# A minibinder against a bacterial protein-L-isoaspartate O-methyltransferase

The binder covered a patch of this bacterial protein-L-isoaspartate O-methyltransferase made of a short stretch of strand, a helix on one side of it, and a loop bearing a tryptophan and leucines on the other. None of the binders described here was made or assayed, so every structure and every effect on binding is a prediction.

Target sequence: MAIHFERERAHMVEYHLMARGIRDPRVVQAFREVPRELFVPEDCQAYAYADSALPIGEGQTISQPYIVALTVVSLEVQSDDRVLDVGTGSGYAAAILSRLARQVISLERICPLAERARLNLERLHCSNVQIICSDATRGWPLLAPYGAISVAASSPQIPPPLMDELEVGGRLVIPIDSGGQQTLTCVTRLGQTNYQQKMLVQVQFVPLIADN

Starting binder, 73 residues: MKKRYRVIGGELFELNDDGTWSKADPELLEYLESQSAKPFAKEENGEYYLRYWFPNFVLEYPASEEEIIKFLR

A model of the two together, with the target as the first chain:
């Protein structure tokens, strides 16, 4: 079983990531090291390395491998960064980011899902990831600023607290939903009130939901 | 609706339907604390908690900002 998944992971890296332009060596290596099969339900493990999103329960999904990789590359994570991961889900993106950053703070509003993600990360000994069960739309200002912010749920706009918590010069990647179409967007904070946007690809994420 | 419990001064309190808190059975607290569970940090209305998630209830301990930072370290 483990040998079978290692071959599938190598295939994902070669054909779903590198062939599509994902070439940052640190990011590529992180995808080689993180066993995606541990982040999907047991009855879905045969599909773990398909280039598609998969259900993980609670109406949520683990994102397509290419979309996770594009997000991570676009964040330009520095090794001394604290990274905010909004929408932990299965914990897969947090595990990838943990290979690149000093620390990952990962927010999940659905506590049963947060608990499963914590167990997944403990199995991999990802000691630099802290999962918080909380409304992710407010970020986590207590540990701000963040060098990079990843948002794995769609929103009609960048939640203002997340921009406030982003370091100047830092990057945020978020699916922006405009009129029912979602575009994965990379935002660089240039100053207190100004930023630069770059549209990456069209996507389909679950919506970012506030608790109230 | 999930039952919500809070530990204040070592004593267990239960949230009532009217928003008030009543002291709960100490034996329930002993049972809940005997469980091998790890809490999550939580912020709600400017207050911080270490919150334990159980199938039918939530148990939370108020925490200072310093305690939360230490927990997340």
């Amino acid at each position: 079983m483990a040998i079978h998944f290692e071959r599938e992971r190598a295939h994902m890296v070669e054909y779903h990531l590198m062939a599509r332009g994902i070439r940052d060596p640190r990011v590529v290596q992180a995808f080689r090291e993180v066993p995606r099969e541990l982040f999907v339900p047991e009855d879905c493990q045969a599909y773990a390395y398909a280039d598609s999103a998969l259900p993980i329960g609670e109406g949520q999904t683990i994102s397509q491998p290419y979309i996770v990789a594009l997000t991570v590359v676009s964040l330009e994570v520095q090794s001394d960064d604290r990274v905010l991961d909004v929408g932990t889900g299965s914990g897969y993106a947090a595990a990838i980011l943990s290979r690149l950053a000093r620390q990952v703070i990962s927010l999940e509003r659905i506590c049963p899902l947060a608990e499963r993600a914590r167990l997944n990360l403990e199995r991999l000994h990802c000691s630099n990831v802290q999962i918080i069960c909380s409304d992710a739309t407010r970020g986590w200002p207590l540990l701000a600023p963040y060098g990079a912010i990843s948002v794995a749920a769609s929103s009609p706009q960048i939640p203002p607290p997340l921009m406030d918590e982003l370091e100047v010069g830092g990057r945020l990647v978020i699916p922006i939903d405009s009129g029912g179409q979602q575009t994965l967007t990379c935002v660089t904070r240039l100053g207190q009130t100004n930023y630069q946007q770059k549209m990456l690809v069209q996507v389909q994420f679950v919506p970012l939901i506030a608790d109230n | 609706m999930k039952k919500r419990y809070r530990v204040i001064g070592g004593e267990l309190f239960e949230l009532n339907d009217d928003g008030t808190w009543s002291k709960a059975d100490p034996e329930l607290l002993e049972y809940l604390e005997s469980q091998s569970a790890k809490p999550f940090a939580k912020e709600e209305n400017g207050e911080y908690y270490l919150r334990y998630w159980f199938p039918n209830f939530v148990l939370e301990y108020p925490a200072s900002e310093e305690e939360i930072i230490k927990f997340l370290r």

In the starting model, binder strand 4 ran past the target helix around R118 and the target strand at I131 to C133. Binder strand 5 and helix 2 reached the target loop containing W140, L142 and L143. Each mutant was made from the best design so far, the incumbent, and compared with it. All mutations were in the binder.

## Strand 5 and the loop after it

Y48G was predicted to be very harmful. The tyrosine, on strand 5, had rested against target W140 and L142, and with glycine there the binder could not be placed reliably. Glycine removes the ring and also tends to destabilize strands, so both the interface and the fold may have suffered.

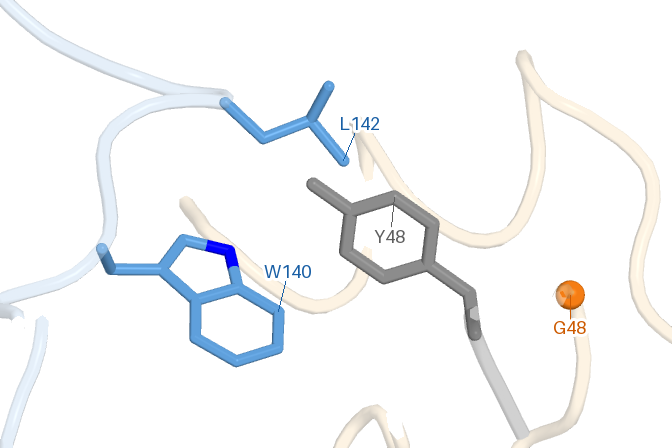
Y48G near target W140 and L142, with the mutant laid onto the earlier pose, the old side chain gray, the new residue orange and target residues blue. Only one of the repeated predictions is pictured each time, with dashes for its possible hydrogen bonds; some don't hold up in repeat predictions, and the text doesn't count them.

N56D was predicted to be harmless, and the incumbent stayed. Neither the amide nor the acid at this loop position had a lasting contact with the target, which probably explains the tolerance for an added charge.

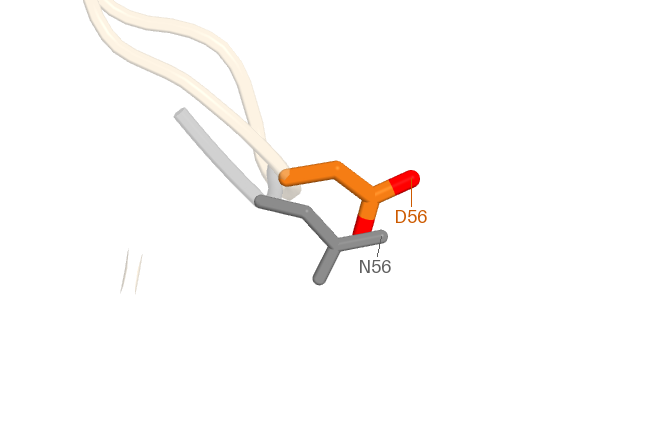
N56D, with the old binder laid onto the new pose and no target residue near enough to draw.

## Strand 4 and helix 2

The triple mutant K38D, P39A and K42L, all on strand 4, ranked far lower. Binder K38 and P39 had made backbone hydrogen bonds to target R118, and binder K42 a salt bridge with target D211. No trustworthy complex emerged for the mutant. It reversed a charge, removed another and freed a proline-restrained backbone, and these effects could not be separated.

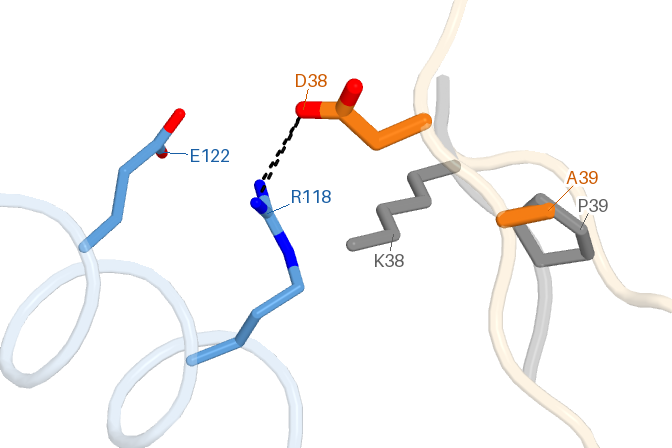
K38D and P39A beside target R118 and E122.

S36P, F40M and I68L together were predicted to be helpful, and this mutant became the incumbent. Loop position 36 stayed clear of the target. On strand 4, M40 kept the phenylalanine's packing against target A114, E115, R118 and I131 but gave up C133. On helix 2, L68 met target W140 where the isoleucine had met L142.

Binder K42 now lay against target C111 and C133, and binder E43 gained a backbone-to-backbone hydrogen bond with target C133. The flexible methionine may have let the strands pair more closely, although this mutant alone could not apportion the credit.

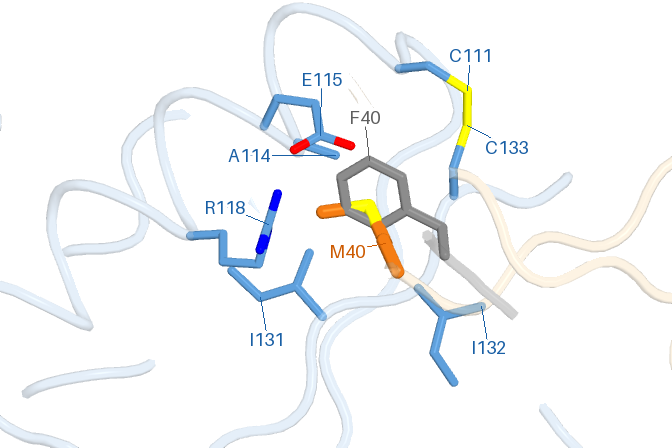
F40M among target A114, E115, R118, I131 and C133.

E65Q left the ranking about where it was and was not kept. Glutamine on helix 2 touched target L142 just as glutamate had, suggesting that this contact did not need the charge.

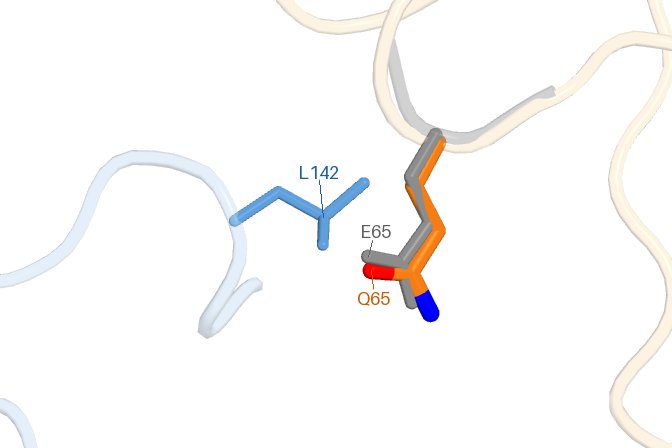
E65Q next to target L142.

## The site between the target's helix and strand

The predicted effect of M40A was strongly negative. Where methionine had packed against target A114, E115, R118 and I131, alanine only grazed the last two, and binder K38 lost its backbone hydrogen bond to target R118. A methyl group was presumably too short to fill the site.

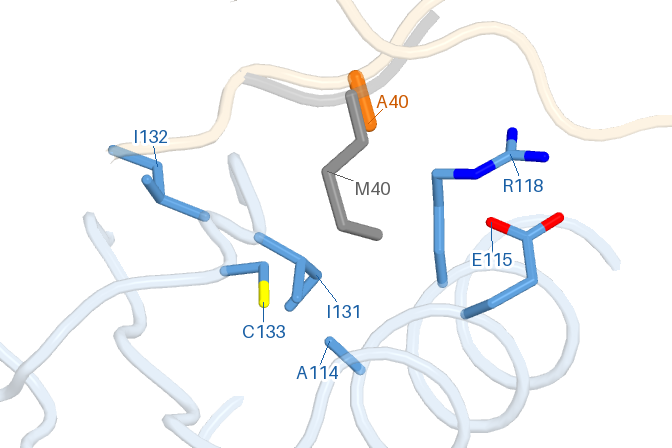
M40A facing target A114, E115, R118 and I131.

M40F, which restored the starting residue, ranked far lower. The ring contacted target E115, R118 and C133 but missed A114 and I131, and the same K38 hydrogen bond disappeared. As a single reversal, this mutant showed that methionine mattered in the incumbent, perhaps because an unbranched chain could adapt to the site better than a rigid ring.

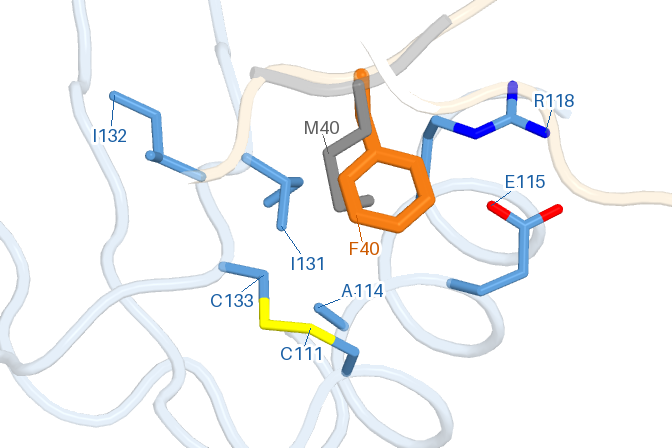
M40F with target A114, E115, R118, I131 and C133.

## The edges of the interface and the middle of strand 4

Combining K42M, W53K and L72Q was predicted to be harmful. M42 on strand 4 kept target C133 but lost C111, while K53 on strand 5 kept target E115 but lost P112. On helix 2, Q72 made hydrogen bonds to target Q130 and W140, but lacked the leucine's packing on I132 and its backbone hydrogen bond to Q103. Binder R51 also gained a salt bridge with target E115. The new polar contacts apparently did not repay the lost packing, though no single mutation could be blamed.

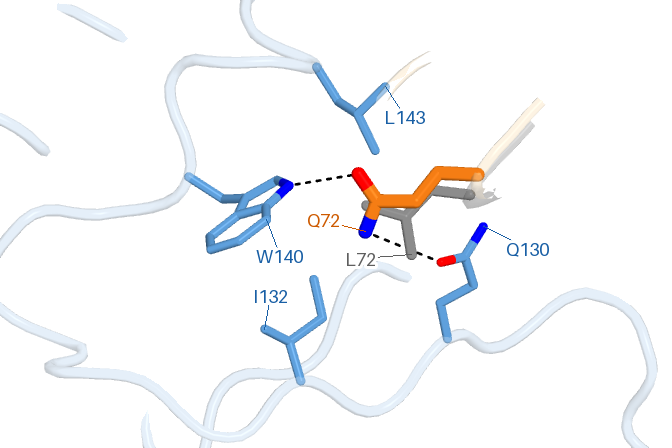
L72Q among target Q130, I132, W140 and L143.

M40Y ranked far below the incumbent. Tyrosine lay against target E115 and C133, without the methionine's contacts to A114, R118 and I131. Binder K38 exchanged its backbone hydrogen bond to target R118 for a salt bridge with E122. Like phenylalanine, this ring seemed to sit differently from methionine.

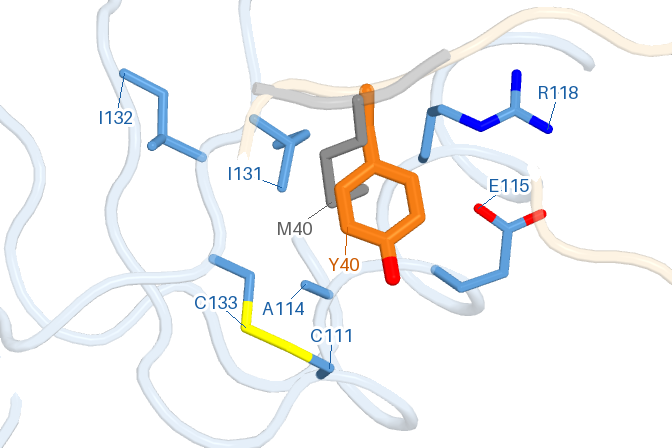
M40Y with target A114, E115, R118, I131 and C133.

For A41K with E65D, the predicted effect was strongly negative. In the incumbent, A41 on strand 4 packed against target I132 and shared a backbone hydrogen bond with C133, while binder E65 touched target L142. The mutant had no dependable binding pose. A long, charged side chain may have fitted poorly where the strands met, but the shorter acid at 65 could also have contributed.

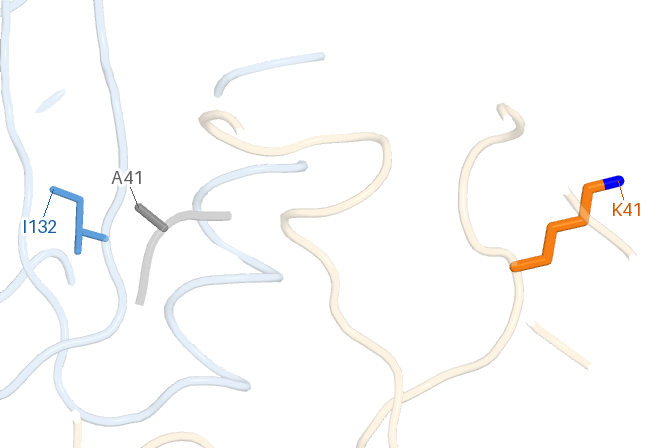
A41K beside target I132, with the mutant laid onto the earlier pose.

M40W was predicted to be very harmful. The model could not settle on a complex, so nothing could be said about what replaced the methionine's contacts with the target helix and I131. The indole was plausibly too bulky and rigid for the site.

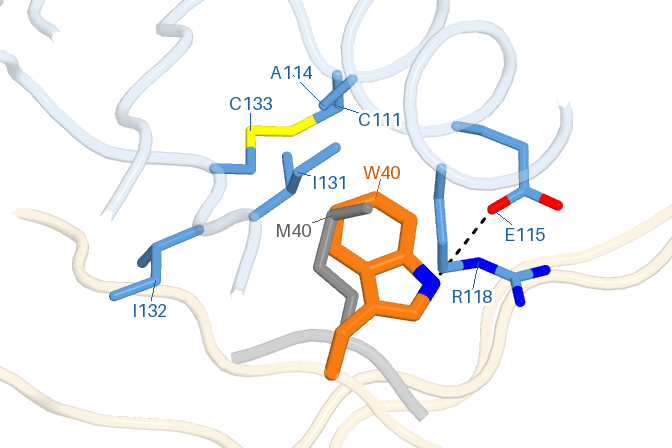
M40W and target A114, E115, R118, I131 and C133.

A41L paired with E65D ranked much lower. Again no reliable pose was found in which to check the former contacts with target I132, C133 and L142. Leucine is uncharged, so size could explain both substitutions at 41, but so could the E65D mutation that both mutants carried.

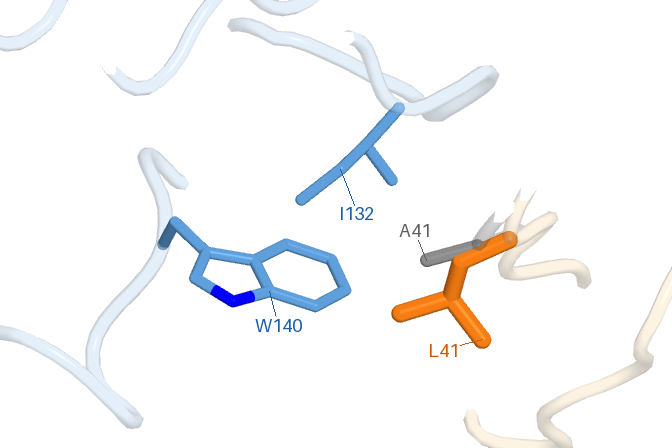
A41L near target I132 and W140.

## Around the strand pairing

E43A with R51A had a positive predicted effect, and the pair was carried forward. On strand 4, A43 kept the backbone hydrogen bond to target C133 and the packing on W140, while losing the glutamate's salt bridge with R138. On strand 5, A51 gave up the arginine's contact with target C111, which binder W53 now touched.

Binder K38 traded its backbone hydrogen bond to target R118 for a salt bridge with E122, so losing that hydrogen bond was not necessarily costly. Trimming long, charged side chains may have eased the fit, but the contacts did not show which mutation helped.

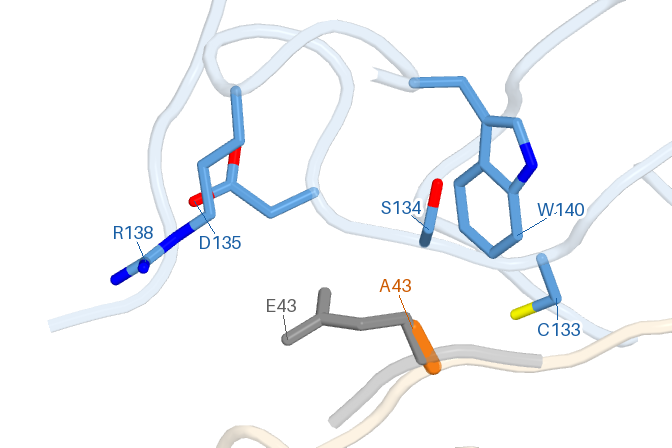
E43A with target C133, R138 and W140.

A43S with R73V was predicted to be harmless and was not adopted. Serine preserved the alanine's contacts with target C133 and W140. At the binder's C terminus, arginine had only brushed target L143, and valine only brushed R82 and L143, consistent with the unchanged ranking.

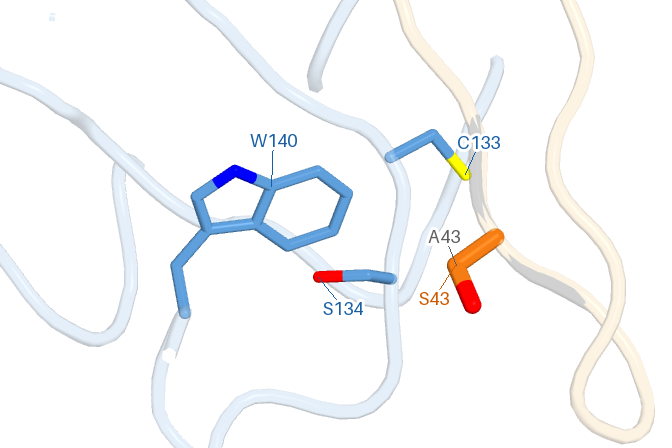
A43S with target C133, S134 and W140.

## Strands 4 and 5

F54S ranked higher and became the incumbent. Neither residue at this strand 5 position was in steady contact with the target. Binder K38 regained packing against target R118, which also brought their positive charges close. The contacts did not readily explain the gain, which may have been an indirect effect on the binder's shape.

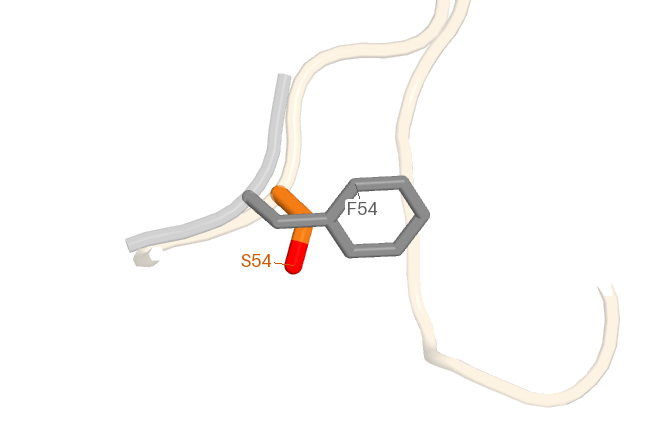
F54S, with no target residue close enough to be shown.

P39D with A41W was predicted to be very harmful. On strand 4, P39 had only skimmed target R118, whereas A41 lay against target I132 and paired with C133. The mutant could not be positioned with confidence. Crowding by tryptophan was a plausible cause, although losing the proline might also have mattered.

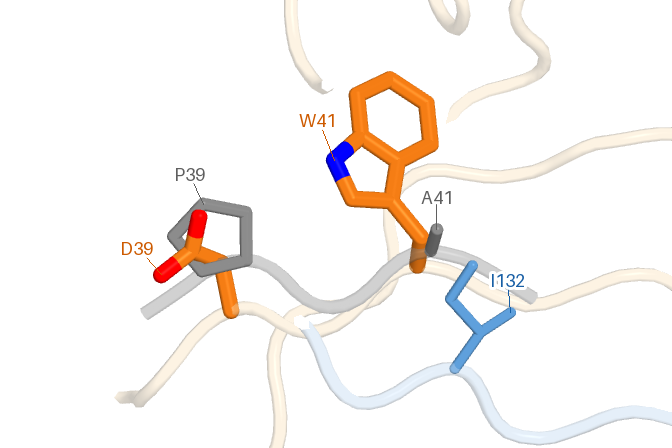
A41W and P39D, with target I132.

A41F with Y48I had a large negative predicted effect. F41 retained both the packing on target I132 and the backbone hydrogen bond to C133, but I48 made none of the tyrosine's contacts with target W140 and L142. Binder M40 also lost target R118, and binder L68 lost target L142. Together with Y48G, this suggested a need for the ring at 48, though the added bulk at 41 may have shared the blame.

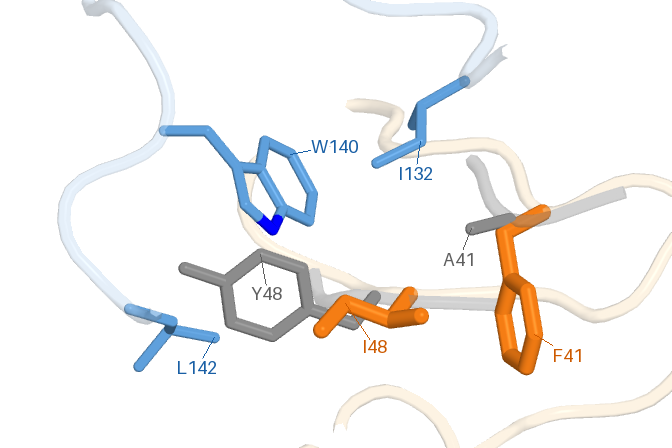
A41F and Y48I with target I132, W140 and L142.

M40F, tried on this newer incumbent, again ranked far lower. Phenylalanine covered the methionine's partners, target A114, E115 and R118, and reached I131 and C133 as well. The contacts therefore did not explain the drop, and touching more of the target was no guarantee of a better fit.

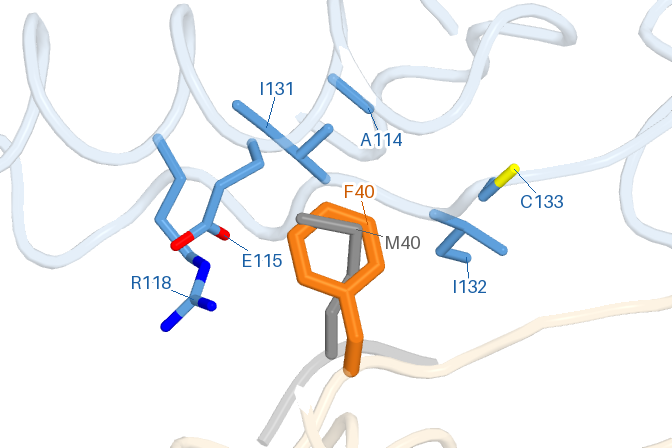
M40F among target A114, E115, R118, I131 and C133.

## What the target wanted

The best design was the incumbent that followed F54S, carrying S36P, F40M, E43A, R51A, F54S and I68L. It ranked far above the starting binder, and its interface was predicted with confidence.

Final binder: MKKRYRVIGGELFELNDDGTWSKADPELLEYLESQPAKPMAKAENGEYYLAYWSPNFVLEYPASEEELIKFLR

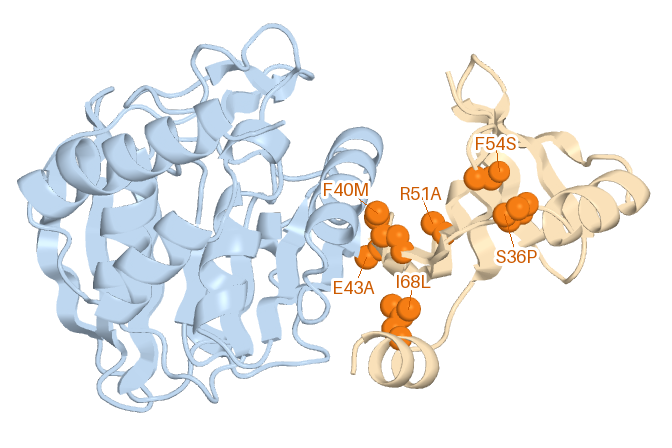
The final complex, with the target pale blue, the binder pale orange and side chains that differ from the start as orange spheres.

The predictions favored a binder strand paired with target C133 through the backbone of positions 41 and 43. Small side chains suited this stretch: alanine at 41, and alanine or serine at 43. Every mutant with a larger residue at 41 ranked far lower, though each carried a second mutation. The clearest preference was for flexible, nonpolar methionine at binder position 40, against target A114, E115 and R118. Alanine and aromatic rings were the residues to avoid there.

Over target W140, L142 and L143, the predictions favored keeping binder Y48, supported by L68 and L72, while binder position 65 accepted either glutamate or glutamine. Binder K42 and W53 covered target C111, and binder K38 paired with target E122, though these three and L72 were only altered in combinations. Overall, the models favored close packing around the paired strands, and extra salt bridges or side-chain hydrogen bonds did not reliably raise a design's rank.